The surface this binder covers is a mixed one: a helical stretch with small greasy residues, an aromatic ring and a positive charge, bordered by strands and loops that add more greasy side chains, a negative charge and exposed backbone. It belongs to dihydrofolate reductase from Bacillales, an enzyme that makes tetrahydrofolate for the cell. The binder is a nanobody, a single antibody domain that reaches its target mainly through three loops, CDR1, CDR2 and CDR3. Every structure and every ranking described here was computed, not measured at the bench.

Target sequence: MKYNITLIAAIGKNREIGKDNQLLWKLPADMAYFRRTTMGNPILMGRKTFESFGAKALPGRENVVLTTNRTYQAADSVVVHSVEEAMDRFGDKHLYVIGGAEIYRQLLPYAGTVLLTEIDAVFHEADTFFPPLTPEEWTLNESVKGEHNEKNPYDYNFNTYLRIS
Starting nanobody: QVQLQESGGGLVQAGGSLRLSCAVSGSGYLIFAMDWYRQAPGKQRELVASLSLGRRPDYADSVKGRFTITRDNAKNTVYLQMNSLKPEDTAVYYCHAEATAYSDLTKPEYYWGQGTQVTVSS

A model of the two together, with the target as the first chain:
């Protein structure tokens, strides 16, 4: 792959990622994994995802906001207006795509790796979903079971998918 | 508490191979990275190989192409396959982990094994 692009997400059993720009679960272990994994690298997100963080840049990472609104301003962040612009400016770095659903869909064709925390539960209220990974294009390279406990009240795995090329 | 126990060290002729193992025990931790370090007599401890969750393995230039780090999550064990060994690979090899307790996911913790001796004769 010409670019080093990784999608990172947590999803329910039917690829649920959220409702009304909010997660459907509380899973602190996944937040710890997300922070540790992305730290020190650029993170690419849509406007709605940036706003769900309170329109504040996540610390320790170069925050990149993709929007078609050419006058959008994002504090302590880089605003880009196309996937091509994002890849041109950050393509020589390890770029993590962190959502939402439309941004995942647009960047998936360029990604070599997808990191999915797969929660073994169905979230019927979901209105947004992660794009499907076809087995012809993606192989499960590693799966690490997370701990089910009072603060993390689900069965879940940290899964690494690599593009079959 | 995470506990790390290395094994597989020993004496080997130059050009030979060894596989080191690091058994990981303890519950209640999310392990972010498993690493191998080495320390030769009179030298500082140096990173040899690193395997972070969700990332490709990374290697010191001096071992790249000769050493391979792998993890068997079912056995909770990390391996270092060392091929084409040279006398300059002689060192004590240490397993290292970066982890966080599920009880306090904001605080990284670091663990070391006791080390295993690798001696490469010419």
């Amino acid at each position: 792959m010409k670019y080093n692009i990784t999608l990172i997400a947590a999803i329910g059993k039917n690829r649920e990622i959220g409702k009304d720009n909010q997660l459907l679960w509380k899973l602190p272990a996944d937040m710890a994994y997300f922070r540790r994994t992305t730290m020190g690298n650029p993170i690419l997100m849509g406007r709605k995802t940036f706003e769900s963080f309170g329109a504040k840049a996540l610390p320790g990472r170069e925050n990149v906001v993709l929007t078609t609104n050419r006058t959008y301003q994002a504090a302590d962040s880089v605003v880009v207006h196309s996937v091509e612009e994002a890849m041109d400016r950050f393509g020589d770095k390890h770029l993590y795509v962190i959502g939402g659903a439309e941004i995942y869909r647009q960047l998936l064709p360029y990604a070599g790796t997808v990191l999915l925390t797969e929660i073994d539960a169905v979230f019927h209220e979901a209105d947004t979903f992660f794009p499907p990974l076809t087995p012809e294009e993606w192989t499960l390279n590693e799966s690490v079971k997370g701990e089910h406990n009072e603060k993390n009240p689900y069965d879940y795995n940290f899964n690494t998918y690599l593009r079959i090329s | 508490q995470v506990q790390l126990q290395e094994s597989g060290g020993g004496l080997v002729q130059a050009g030979g191979s060894l596989r080191l193992s690091c058994a990981v025990s303890g519950s209640g931790y999310l392990i972010f990275a498993m690493d191998w370090y080495r320390q030769a007599p009179g030298k500082q401890r140096e990173l040899v190989a690193s395997l972070s969750l969700g990332r490709r393995p990374d290697y010191a230039d001096s071992v790249k192409g000769r050493f391979t780090i792998t993890r068997d999550n079912a056995k909770n064990t990390v391996y270092l396959q060392m091929n084409s060994l040279k006398p300059e690979d002689t060192a004590v090899y240490y397993c290292h982990a970066e982890a966080t307790a599920y009880s306090d996911l904001t605080k990284p913790e670091y663990y070391w094994g006791q080390g295993t001796q690798v001696t490469v004769s010419s």

Numbering runs sequentially along each chain, so it differs from the usual antibody schemes.

In the starting model, CDR3 lay along the target's helical stretch. The binder's L105 sat against P28, A29 and A32 of the target, E98 formed a salt bridge with R36, and Y102 touched A29 and E147 while its side chain hydrogen-bonded to the backbone of E147. From CDR1, L30 met F158 and F32 met A32, Y33 and R36. In CDR2, L53 rested on Y33, V144 and F158, and R55 hydrogen-bonded to Y96 and to the backbone of T37. Two framework residues, R71 and N73, both engaged E142.

The first step paired two CDR3 substitutions, T100I/E109Y. Neither T100 nor E109 had a steady contact with the target. The pair was predicted to boost binding, a plain gain, and became the template. I100 now sat against A32 and R36, while Y109 still touched nothing steadily. Contacts also shifted nearby: F32 exchanged A32 for T37, L30 gained Y33, Y102 gained G146, and L53 lost F158. The greasy I100 may have helped by covering A32, but the two substitutions were not tested apart.

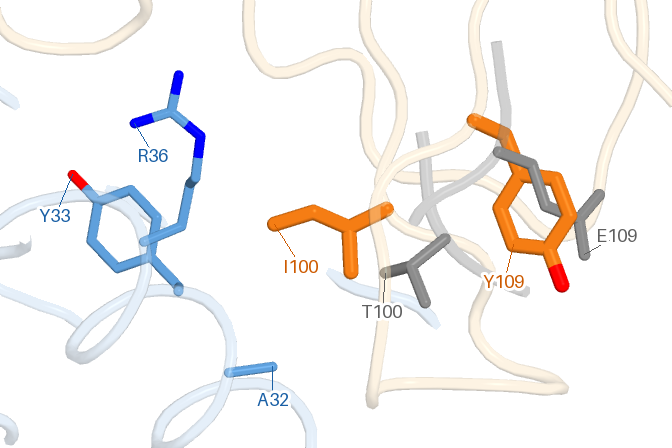
T100I/E109Y in close-up, with the old side chains gray, the new ones orange and target residues A32, Y33 and R36 blue. Dashes in these pictures mark polar contacts in a single prediction; the description keeps to bonds found in a majority of the models.

Next came L53Y in CDR2. In the template, L53 lay against Y33, E142 and V144 of the target. Predicted affinity was far lower, so the template stayed as it was. Y53 touched the same three residues, N73 added a packing contact with E142, and Y102 lost G146. These small shifts do not explain so large a drop.

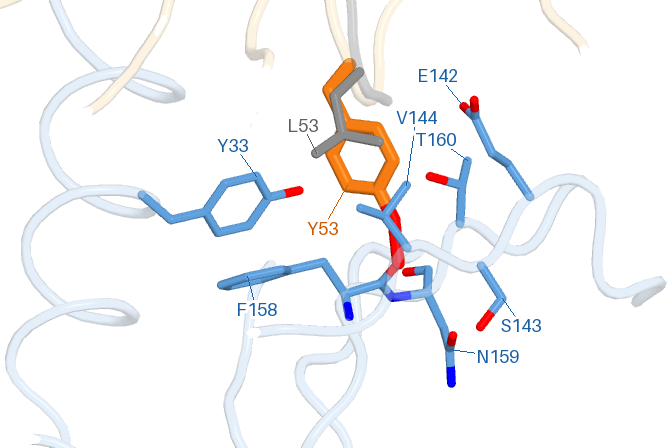
L53Y beside target residues Y33, E142, S143, V144, F158, N159 and T160.

The following step joined CDR1 and CDR3 in L30R/L105Q. L30 had been nestled against Y33 and F158, and L105 against P28, A29 and A32, with the backbone of L105 also hydrogen-bonding to R35. The double substitution was predicted to diminish binding severely, and it was dropped. The model gave no dependable placement for the variant, so its contacts cannot be read. Both substitutions put a polar or charged side chain where a greasy one had met greasy neighbors, a likely cost, though the step cannot say which mattered more.

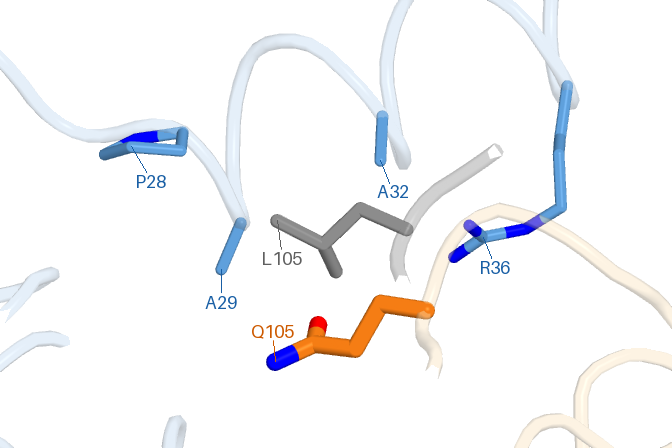
L105Q, one half of the pair, beside target residues P28, A29, A32 and R36.

G54S/Y102I came next. G54, in CDR2, had only marginal contact with T113, L115, E142 and T160. Y102, in CDR3, covered A29, G146 and E147 and hydrogen-bonded through its side chain to the backbone of E147. Predicted affinity fell by a wide margin, and the template was kept. No reliable pose emerged. Isoleucine has no hydroxyl and cannot replace the side-chain hydrogen bond of Y102, which may account for part of the loss; the share due to G54S is unknown.

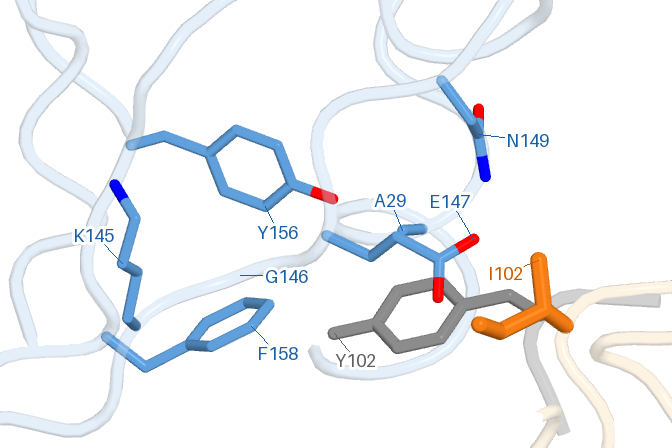
Y102I laid onto the earlier design's pose, beside target residues A29, K145, G146, E147, N149, Y156 and F158.

Another pair, F32L/Y102W, changed two aromatic residues. F32, in CDR1, was in contact with Y33, R36 and T37, while Y102 held the place just described. This pair, too, was predicted to weaken binding greatly and was not carried forward. The interface could not be modelled with confidence. Leucine is smaller than phenylalanine and lacks its ring, while tryptophan is bulkier than tyrosine, so a poorer fit at either site is plausible, but the two effects cannot be separated.

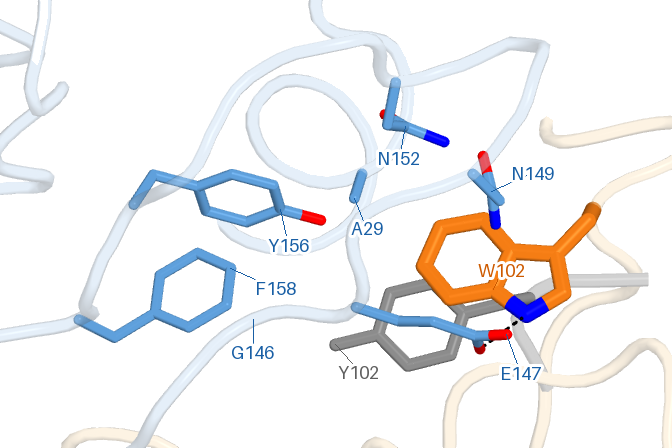
Y102W beside target residues A29, G146, E147, N149, N152, Y156 and F158.

The step after that was G28T/R55W. G28, in CDR1, made only a slight contact with E147. R55, in CDR2, hydrogen-bonded to Y96 and to the backbone of T37, though its positive charge also lay near that of R36. Predicted binding was much weaker, and the template did not change. The variant had no trustworthy pose. Tryptophan is large and mostly greasy, so it probably could not stand in for arginine's hydrogen bonds, although G28T may have contributed to the loss.

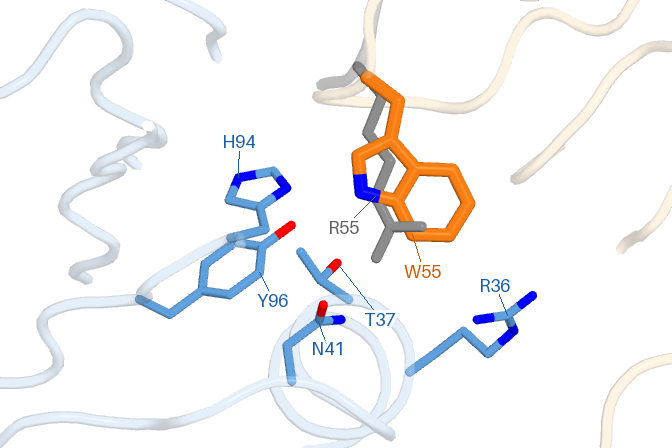
R55W laid onto the earlier design's pose, beside target residues R36, T37, N41, H94 and Y96.

S52R placed a long, positively charged side chain in CDR2, where S52 had no steady contact with the target. The substitution was predicted to boost binding by a large margin, and it joined T100I and E109Y in the template. Its modelled contacts offer no ready reason. R52 came near R36, a residue of the same charge, which on its own should be unfavorable. R55 was no longer listed as close to R36, but that change alone hardly accounts for the size of the gain.

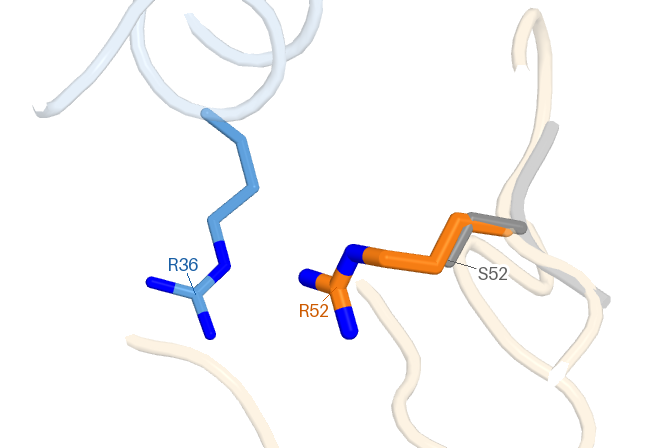
S52R beside target residue R36.

With R52 in place, G54N was tried in the same loop. G54 still had only faint contact with T113, L115, E142 and T160. Predicted affinity was lower, a plain loss, and glycine was retained. Yet N54 appeared to do more than glycine had: it hydrogen-bonded to Y33 and T37 and rested against L115. The contacts therefore do not explain the result, and they show that extra hydrogen bonds need not bring a better prediction.

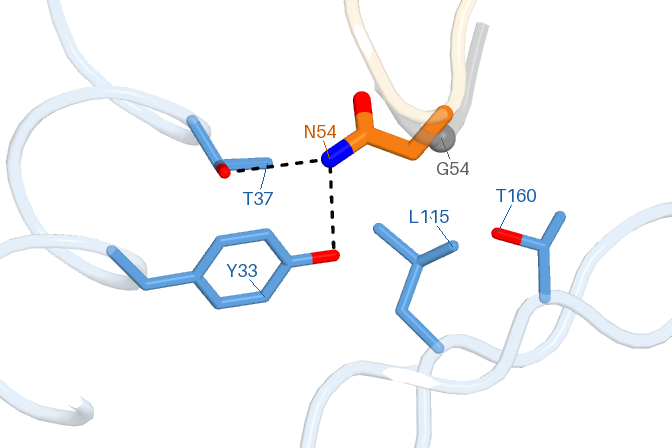
G54N beside target residues Y33, T37, L115 and T160.

R55K/L105I made two conservative substitutions. R55 now touched H94 as well as hydrogen-bonding to Y96 and the backbone of T37, and L105 lay against P28, A29 and A32. The pair was predicted to diminish binding, and the template was left alone. K55 kept the positive charge but had only weak contact with T37, N41 and Y96, while I105 lost A29. New hydrogen bonds from the backbone of G28 to E147 and from N73 to the backbone of S143 did not make up the difference. Arginine's larger hydrogen-bonding group may suit this site better than lysine's, though I105 could also be to blame.

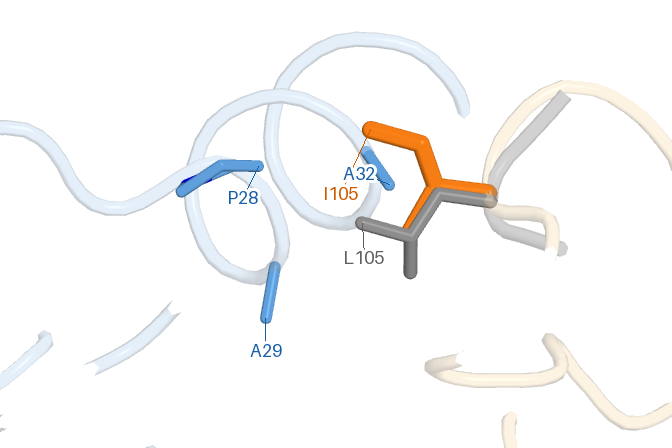
L105I beside target residues P28, A29 and A32.

Two CDR3 residues changed together in E98G/L105S. E98 had formed a salt bridge with R36, and L105 had covered P28, A29 and A32. Predicted affinity was far lower, so neither substitution was kept. No pose could be relied on. Glycine has no side chain to answer the charge of R36, and serine is small and polar where leucine was greasy; either loss could have hurt.

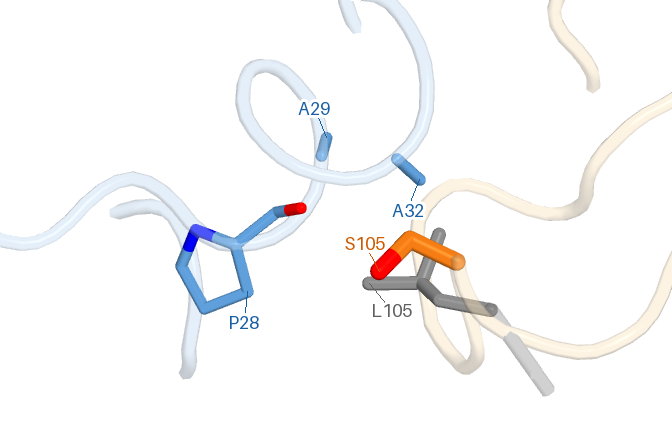
L105S laid onto the earlier design's pose, beside target residues P28, A29 and A32.

L105G then tested that leucine position alone, with L105 still against P28, A29 and A32 in the template. The result was a large predicted loss of binding, and L105 stayed. G105 had only slight contact with A32 and R35. The same two hydrogen bonds seen with R55K/L105I, from G28 and N73, appeared again without rescuing the design. The likely reason is simple: glycine leaves the greasy patch uncovered.

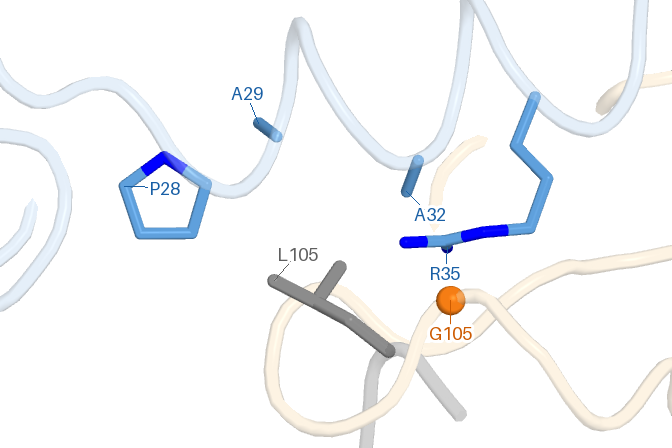
L105G beside target residues P28, A29, A32 and R35.

L105F offered a larger, aromatic side chain at the same place. Where L105 had touched P28, A29 and A32, F105 touched all three as well. Even so, predicted affinity was lower, a plain rather than a drastic loss, and the template held. I100 lost its contact with A32, so the bulkier ring may have disturbed its neighbor.

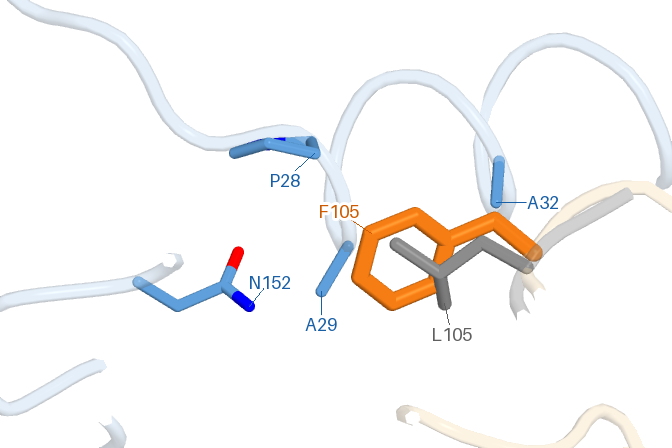
L105F beside target residues P28, A29, A32 and N152.

L30Y tested CDR1, where L30 met Y33 and F158 of the target. It was predicted to diminish binding greatly, and leucine was kept. The variant could not be placed dependably. Tyrosine is larger than leucine and carries a polar hydroxyl, so it may be a poor match for this greasy spot.

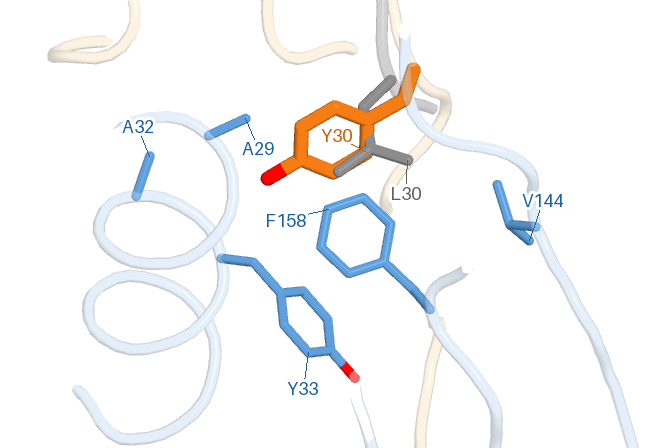
L30Y beside target residues A29, A32, Y33, V144 and F158.

Y102F removed just one hydroxyl group. Y102 covered A29, G146 and E147, with its side chain hydrogen-bonded to the backbone of E147. The predicted affinity came out lower, a plain loss, and tyrosine remained. F102 kept all three packing contacts but not the hydrogen bond, and I100 again lost A32. The missing hydroxyl is the most direct explanation.

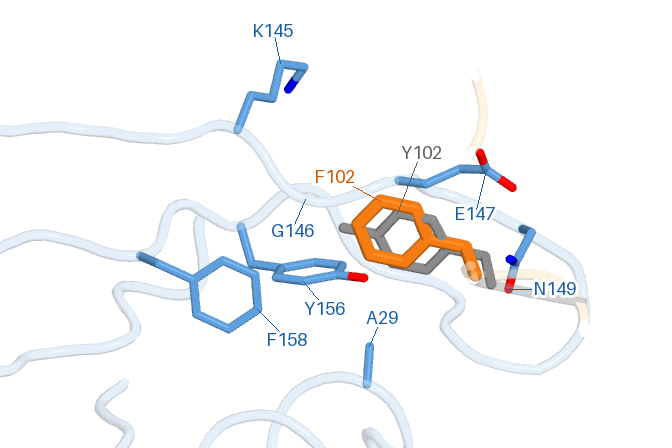
Y102F beside target residues A29, K145, G146, E147, N149, Y156 and F158.

G28I/L105N combined a greasy substitution in CDR1 with a polar one in CDR3. G28 had skimmed E147, and L105 had covered P28, A29 and A32. Predicted binding dropped sharply, and the pair was set aside. I28 still only skimmed E147, and N105 had no steady contact. The salt bridge between R71 and E142 and the hydrogen bond from Y102 to E147 were gone as well. Polar asparagine is probably a poor replacement for leucine here, but G28I was not tested separately.

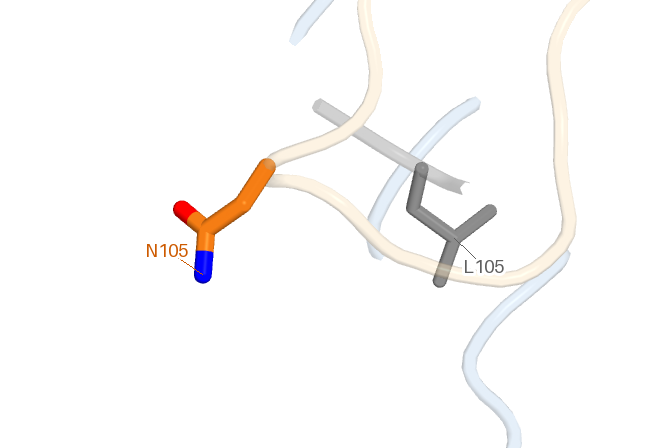
L105N, with the old binder laid onto the new pose and no target residue close enough to be drawn.

E98K reversed the charge at the CDR3 residue that formed a salt bridge with R36. The substitution was predicted to weaken binding severely, and glutamate stayed. No credible pose was found. Lysine would set a positive charge toward the positive R36, so repulsion in place of attraction is the likely reason.

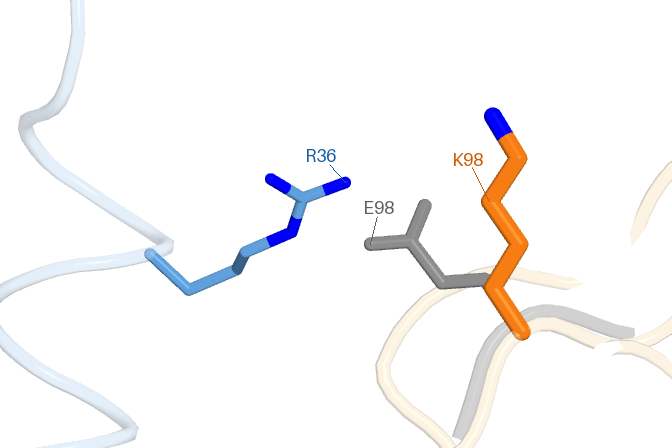
E98K laid onto the earlier design's pose, beside target residue R36.

E98W/I100Y altered the same salt-bridging glutamate together with I100, which lay against A32 and R36. Predicted affinity was again far lower, and the template stood. The variant's pose was too uncertain to interpret. Tryptophan carries no negative charge to pair with R36, a probable cost, while the effect of I100Y remains unknown.

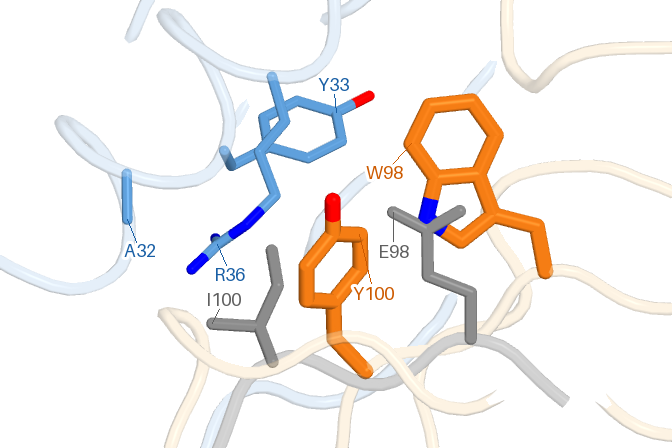
E98W/I100Y beside target residues A32, Y33 and R36.

The best design overall was therefore the start plus T100I, E109Y and S52R, with predicted affinity far higher than that of the starting nanobody.

Final nanobody: QVQLQESGGGLVQAGGSLRLSCAVSGSGYLIFAMDWYRQAPGKQRELVASLRLGRRPDYADSVKGRFTITRDNAKNTVYLQMNSLKPEDTAVYYCHAEAIAYSDLTKPYYYWGQGTQVTVSS

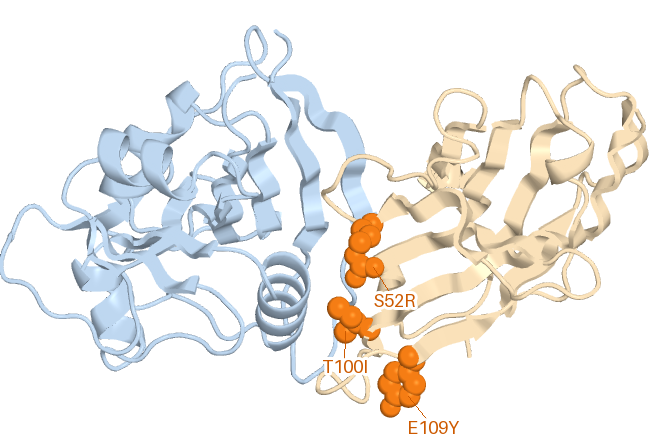
The whole final complex, with the target pale blue, the binder pale orange and the side chains that differ from the start shown as orange spheres.

What does this target want from a binder? At the greasy patch of P28, A29 and A32, the predictions favor leucine at position 105. Glycine failed badly and phenylalanine did worse, each tested alone; serine, asparagine, glutamine and isoleucine also lost, but only alongside other substitutions. Near R36, they favor a negative charge at position 98: lysine alone was very costly, and the pairs containing glycine or tryptophan there fared no better.

Beside G146 and E147, position 102 wants tyrosine, with both its ring and its hydroxyl. Phenylalanine kept the packing and still lost; isoleucine and tryptophan fell further, though in pairs. Leucine is favored at position 30, facing Y33 and F158, and at position 53, facing Y33 and V144, since tyrosine alone was predicted to be much worse at each. Arginine at position 55 looks valuable for its hydrogen bonds to Y96 and the backbone of T37, and phenylalanine at position 32 looks worth keeping, but both were tested only in pairs.

Arginine at position 52 is strongly favored, for reasons the contacts leave open. Isoleucine at 100 and tyrosine at 109 are supported only as a pair. The predictions advise against polar side chains on the greasy patch, a positive charge at position 98, and asparagine at position 54, however appealing its new contacts look.